# Fitting a minibinder to a Sel1 repeat

Aromatic rings and small aliphatic side chains, bordered by charged and polar groups, pose a double problem: a binder must cover the greasy surface while satisfying its rim. Our target was such a surface on a Sel1 repeat from Enterobacteriaceae, and our binder was a 76-residue helical protein.

Target: MPRRKLAIYISSEQNLPDAGVWFKKAAAQGNFAAHFYLGRMYQNGDGVERNMEKARFHLSNAAEGGIEPALKALNELEHQTK

Starting binder: SREELERQARTIPAILDMLIREIRENPGESDAYKQSFKSLGRFLYDTLMEEARASGIPESPASRAVERAFRRLMSL

Modelled complex:
Amino acid sequence: MPRRKLAIYISSEQNLPDAGVWFKKAAAQGNFAAHFYLGRMYQNGDGVERNMEKARFHLSNAAEGGIEPALKALNELEHQTK
Amino acid sequence: SREELERQARTIPAILDMLIREIRENPGESDAYKQSFKSLGRFLYDTLMEEARASGIPESPASRAVERAFRRLMSL
Repeated sequence: MPRRKLAIYISSEQNLPDAGVWFKKAAAQGNFAAHFYLGRMYQNGDGVERNMEKARFHLSNAAEGGIEPALKALNELEHQTK
Repeated sequence: SREELERQARTIPAILDMLIREIRENPGESDAYKQSFKSLGRFLYDTLMEEARASGIPESPASRAVERAFRRLMSL
């Protein structure tokens, strides 16, 4: 099954910017899955302006919280910023 | 406001369905992984329901959709 971007699941209902607001609230409360989604959104510019510094910040928090896919995403960021 | 609350009630089910899909599509991940996504769903549900209660907004088709998605997520 082809891998899908986060935007595909949400953007068809025009909810992506609103999802970002909720993820920011949850991340502020320490939720690591929210950090993971925010990191991916900033990495790709999904519902927010693309921002690699913010992507790294949120993905690092997610990885510290045990969201293992965040480690892979951080590695991807390091190779992109070269 | 009532308009903002209704917009969020339409947004939250989509997010919850995405969390359900995330867990189901990654069955080899740890229990901590699964619990992080369920915890996110609980935060969203609790926050929306508290805002609805504080605003005096009764149950609606949108709030029932949120309830159903939340229950599905917690059952995983």

All structures and binding outcomes here came from computation, and none was measured.

Initially, binder helix 1 lay across target L6, Y9, D18, A19, W22 and F23, while helix 2 reached from W22 past Y37 to P69. Each mutant was made from, and compared with, the working design, meaning the best so far. Substitutions always refer to the binder.

## 1. S39R and T47Y

With S39R and T47Y in helix 2, computed binding went down. Serine's hydrogen bond to target N31 gave way to a glancing arginine contact. Tyrosine kept threonine's contact with target W22 and added packing and a hydrogen bond to K25. Those additions did not secure a better result, though neither substitution could be blamed alone.

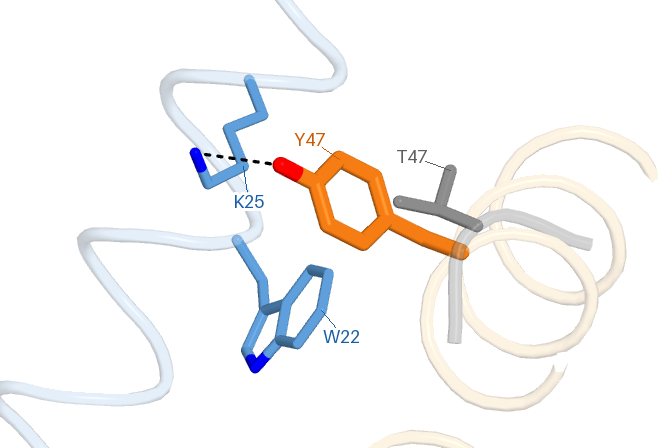
T47Y beside target W22 and K25, with the old side chain gray, the new one orange and target residues blue. Dashes in these pictures mark polar contacts in a single prediction; the text follows the consensus of the predictions, so the two can differ.

## 2. Y33F

Y33F, in helix 2, left predicted binding about the same. Either ring rested against target I67 and P69, suggesting that this nonpolar patch had little use for the hydroxyl.

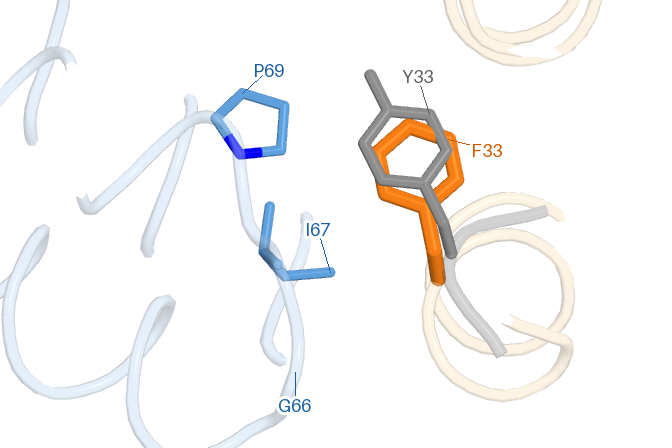
Y33F near target G66, I67 and P69.

## 3. P13L and A32K

P13L and A32K together were predicted to boost binding. Neither residue at position 13 made lasting target contact, but replacing proline, which lacks a backbone NH, may have steadied helix 1. Lysine in helix 2 newly brushed target G65 and G66, while binder Y33 lost contact with I67. The contacts offered little explanation, and credit could not be divided. Both substitutions entered the working design.

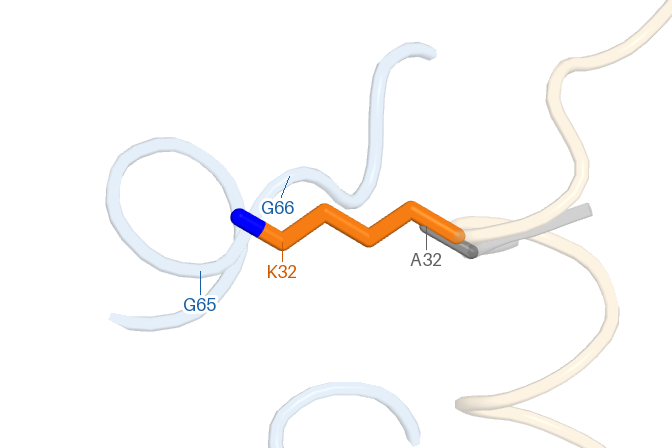
A32K near target G65 and G66.

## 4. F37M

F37M strengthened the modelled interaction and was carried forward. Phenylalanine in helix 2 had pressed against target A33 and Y37, whereas methionine only grazed them. Meanwhile, binder Y33 gained contact with target F36 and a hydrogen bond to Y37, and binder E22 formed a salt bridge with target K5. Binder E29 also escaped the like charge of target E68, although binder S39 lost its hydrogen bond and L40 its contact with target A33. Perhaps the flexible side chain let the surrounding interface settle better.

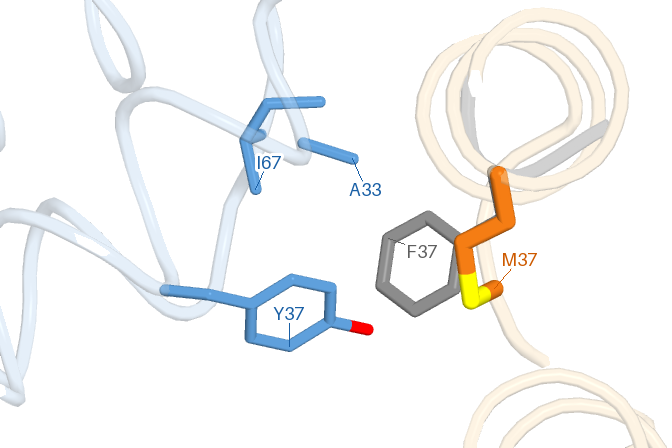
F37M among target A33, Y37 and I67.

## 5. M18V and M37V

The mutant carrying M18V and M37V underperformed in silico. In helix 1, M18 had spanned target L6, Y9 and Y37, but valine reached only L6. V37 retained just a light touch on target A33, and binder Y33 lost target F36 and Y37. Short, branched valine probably lacked the necessary reach at one or both positions.

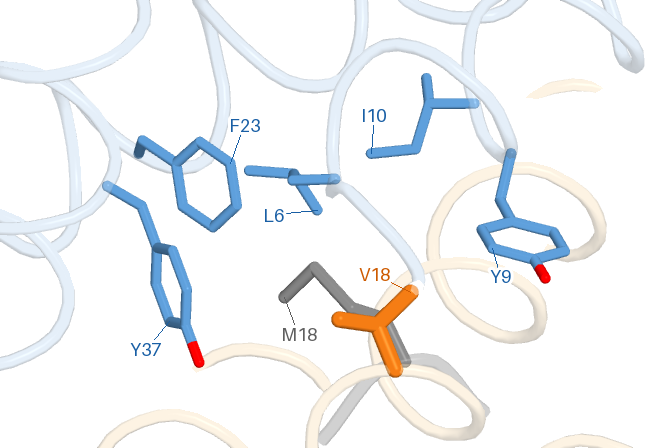
M18V amid target L6, Y9, I10, F23 and Y37.

## 6. Y33S and S39D

Y33S with S39D ranked about level with the working design. Tyrosine had covered target A33, F36, Y37, I67 and P69, while serine merely skimmed G66 and I67. Aspartate, like serine before it, remained marginal to target N31. The contacts did not explain why losing the ring cost so little.

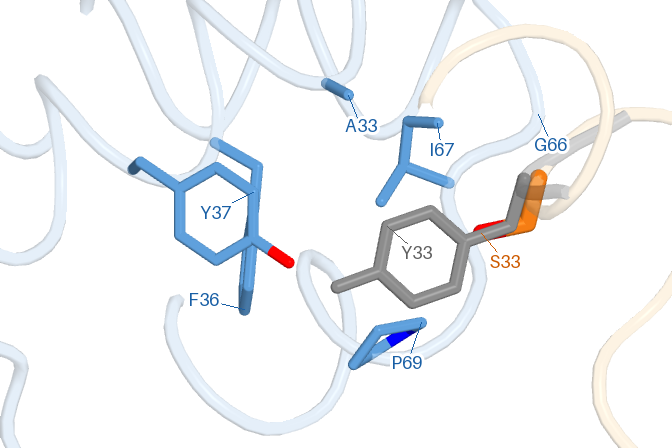
Y33S with target A33, F36, Y37, G66, I67 and P69.

## 7. A65L

A65L made no appreciable difference to computed binding. Neither side chain at this helix 3 position engaged the target, so the added hydrophobic bulk apparently had nothing there to cover.

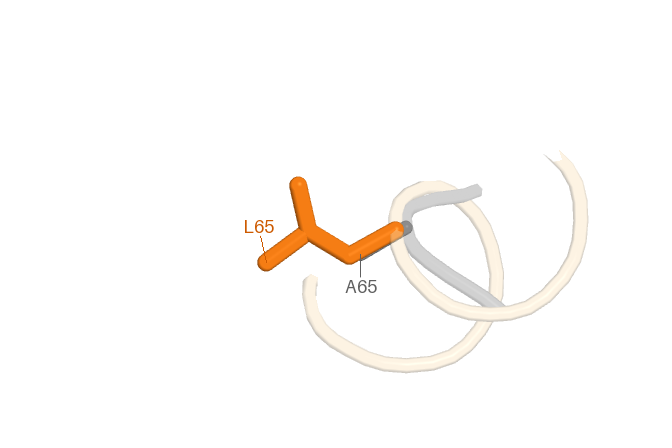
A65L, with no target residue close enough to draw.

## 8. Y33F and R64K

After Y33F and R64K, the modelled interaction held steady. Phenylalanine lost contact with target Y37, including the hydrogen bond, but kept the ring's other partners. The helix 3 substitution preserved a positive charge away from the interface. The salt bridge from binder E22 to target K5 also disappeared without evident penalty.

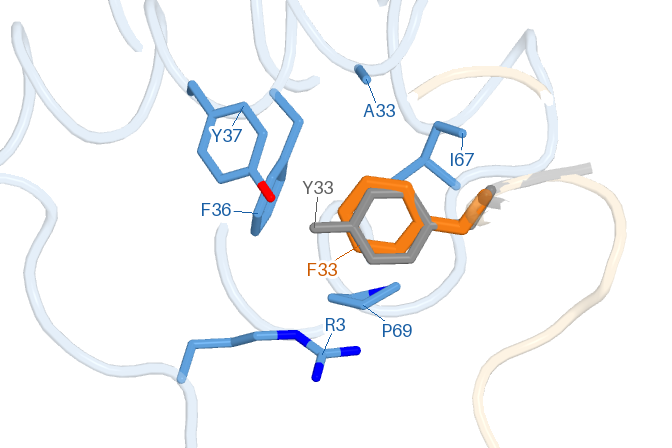
Y33F with target R3, A33, F36, Y37, I67 and P69.

## 9. Y33F and I57A

Pairing Y33F with I57A ranked neither better nor worse. The ring kept all its packing partners while giving up its hydrogen bond, and loop position 57 stayed clear of the target. Binder E22 and E25 lost their salt bridges to target K5, while binder E22 and E29 paired with target R3, hinting at interchangeable charge pairs.

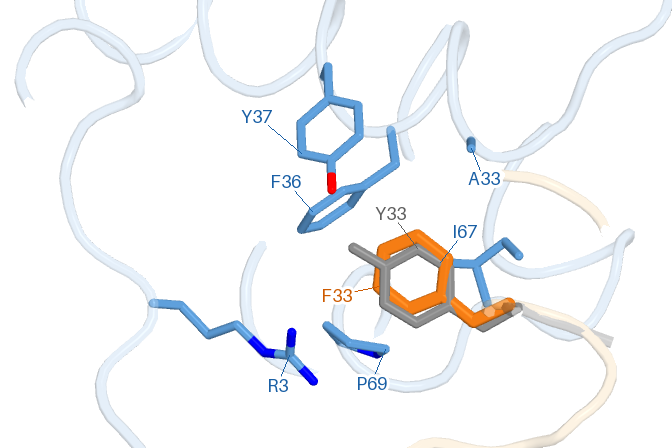
Y33F near target R3, A33, F36, Y37, I67 and P69.

## 10. Y33F and A65L

Y33F combined with A65L produced essentially unchanged computed binding. Phenylalanine covered tyrosine's patch, and leucine found no target partner. The hydrogen bond to target Y37 again appeared dispensable.

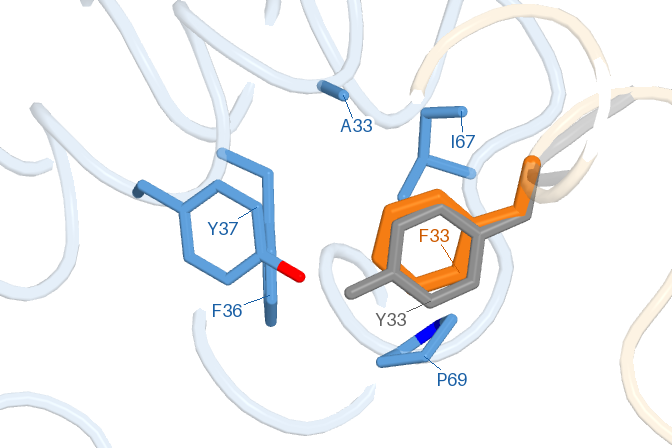
Y33F against target A33, F36, Y37, I67 and P69.

## 11. E25D and N26D

E25D and N26D performed much like the working design in silico. At the end of helix 1, the shorter aspartate traded glutamate's salt bridge with target K5 for faint contacts with K5 and Y9. Loop residue 26 lost its slight touch on K5. These edge interactions probably contributed little, as is common where water competes for charges.

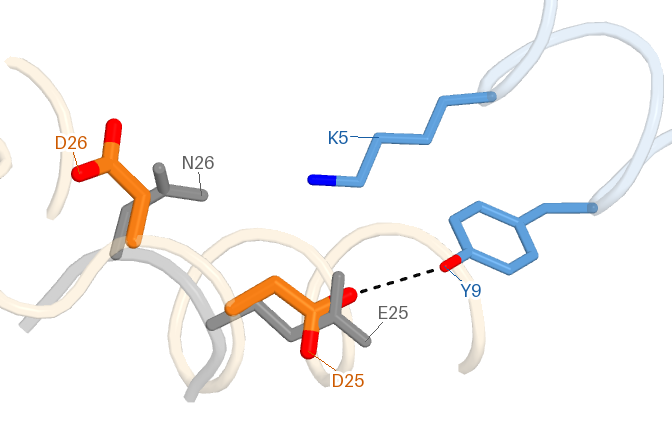
E25D and N26D near target K5 and Y9.

## 12. D31E and S60T

With D31E and S60T, predicted binding stayed put. Both substitutions were conservative, one in helix 2 and one in a loop, and neither position held the target before or after.

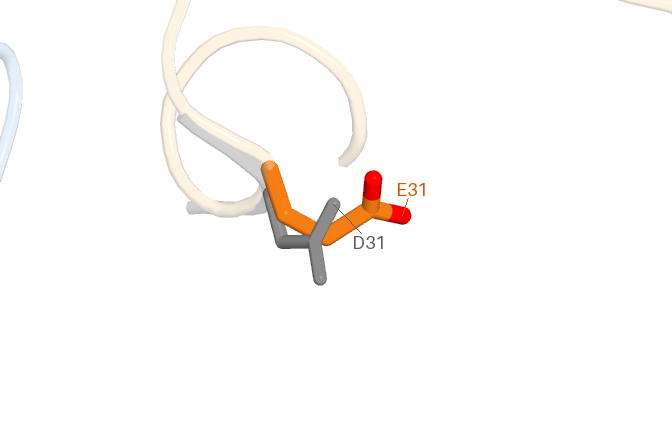
D31E, with no target residue near enough to show.

## 13. R68E

R68E had little effect on the ranking. The charge reversal lay in helix 3, out of contact with the target. Elsewhere, binder Q8 gained a hydrogen bond to target W22 with no apparent benefit.

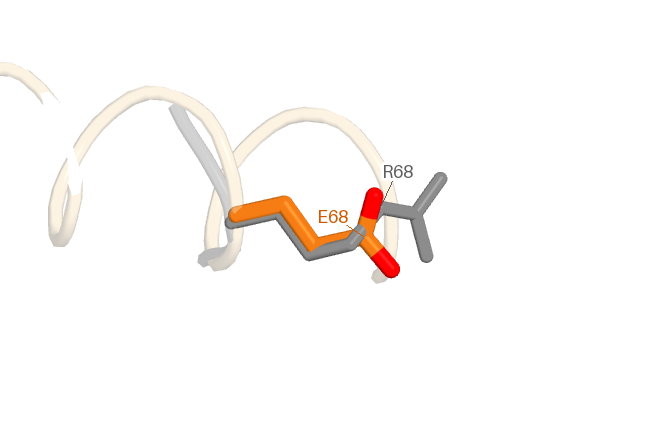
R68E, too far from the target for any of its residues to be drawn.

## 14. I15Q and S36T

I15Q and S36T were predicted to diminish binding sharply, and the complex could not be modelled reliably. In helix 1, I15 had nestled against target A19 and F23. In helix 2, S36 had sat against target A33, hydrogen-bonding to the backbone of F32 and A33 and, through its own backbone, to N31. Glutamine may have put a polar amide on a greasy patch, or threonine's methyl may have crowded a close fit. The pair could not distinguish these possibilities.

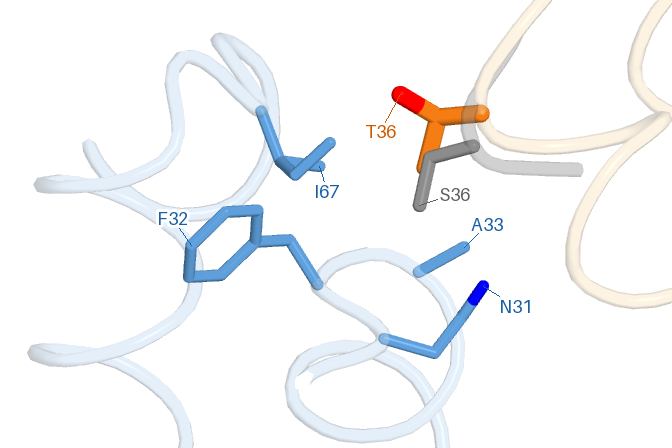
S36T, laid onto the earlier design's pose, beside target N31, F32, A33 and I67.

## 15. E29Q and Y33A

E29Q with Y33A left the modelled interaction about as strong as before. Loop residue 29 lost its faint contact with target P69, and alanine replaced tyrosine's broad coverage with a brush against target G66 and I67. Once more, the ring seemed optional.

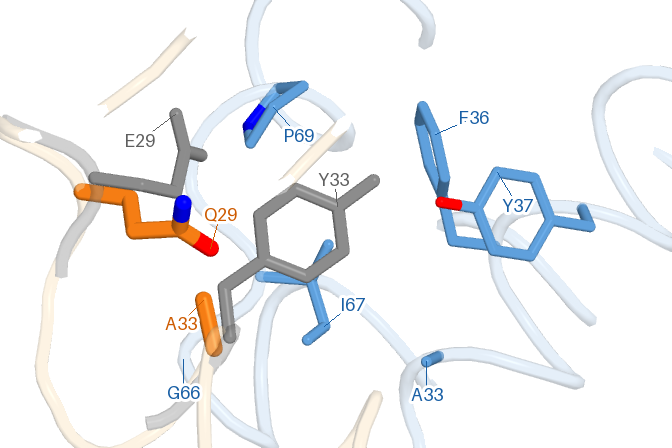
Y33A and E29Q with target A33, F36, Y37, G66, I67 and P69.

## 16. E29I

For E29I, computed binding hardly moved. Isoleucine grazed target E68, where glutamate had grazed P69. Binder S30 gained hydrogen bonds to target E68 while the salt bridges to K5 vanished, so changes around the rim may have offset each other.

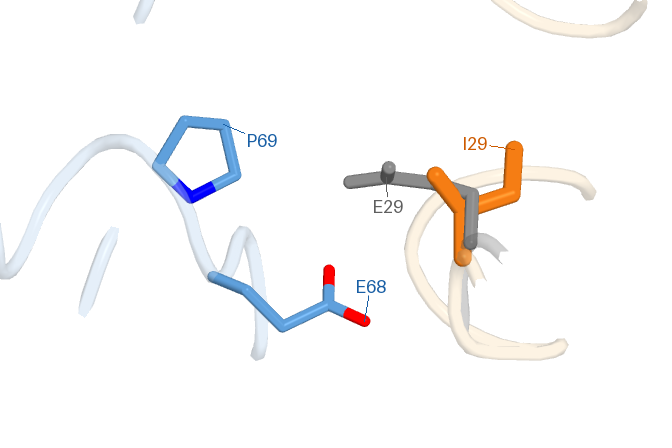
E29I near target E68 and P69.

## 17. Y33T and S39D

Y33T and S39D ranked on a par with the working design. Threonine gave up most of the ring's coverage but met target I67 and hydrogen-bonded to the G66 backbone. Aspartate stayed at the fringe of target N31. Binder E22 exchanged target K5 for R3, Y9 and Y37, again suggesting an adaptable edge.

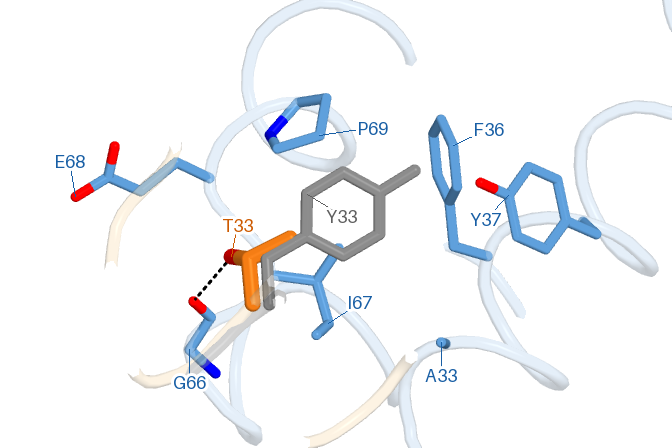
Y33T with target A33, F36, Y37, G66, I67, E68 and P69.

## What the predictions favored

The best design was mutant 4, carrying P13L, A32K and F37M. It ranked far better than the start, with a confidently predicted interface.

Final binder: SREELERQARTILAILDMLIREIRENPGESDKYKQSMKSLGRFLYDTLMEEARASGIPESPASRAVERAFRRLMSL

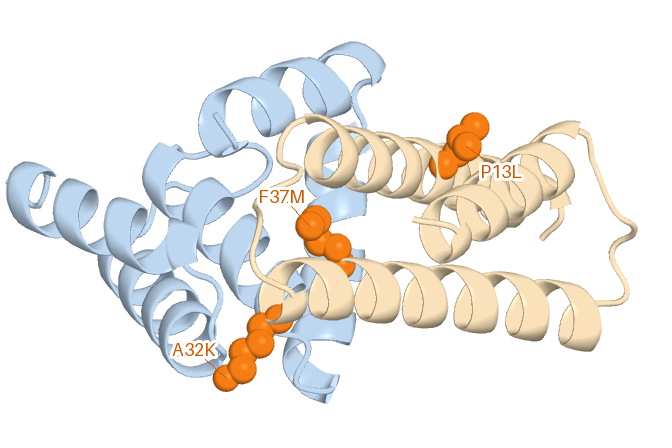
The final complex, with the target pale blue, the binder pale orange and side chains differing from the start as orange spheres.

The predictions favored a hydrophobic center: binder I15 on target A19 and F23, long M18 across L6, Y9 and Y37, and L19 and L40 also meeting Y37. Small, polar binder S36 fitted against the backbone around target A33. Binder Q8, I12, L44 and T47 covered target W22, F43 lay along K25, A26 and Q29, and R7 paired with D18. Of these positions, only 15, 18, 36 and 47 were varied, always alongside another substitution.

Flexible methionine was preferred to phenylalanine at binder position 37, and L13 with K32 was favored as a pair. Position 33 tolerated large and small side chains, while the tested changes to the acidic rim and helix 3 mattered little. The predictions argued against shortening both methionines to valine, combining bulky R39 with Y47, and above all pairing polar Q15 with branched T36.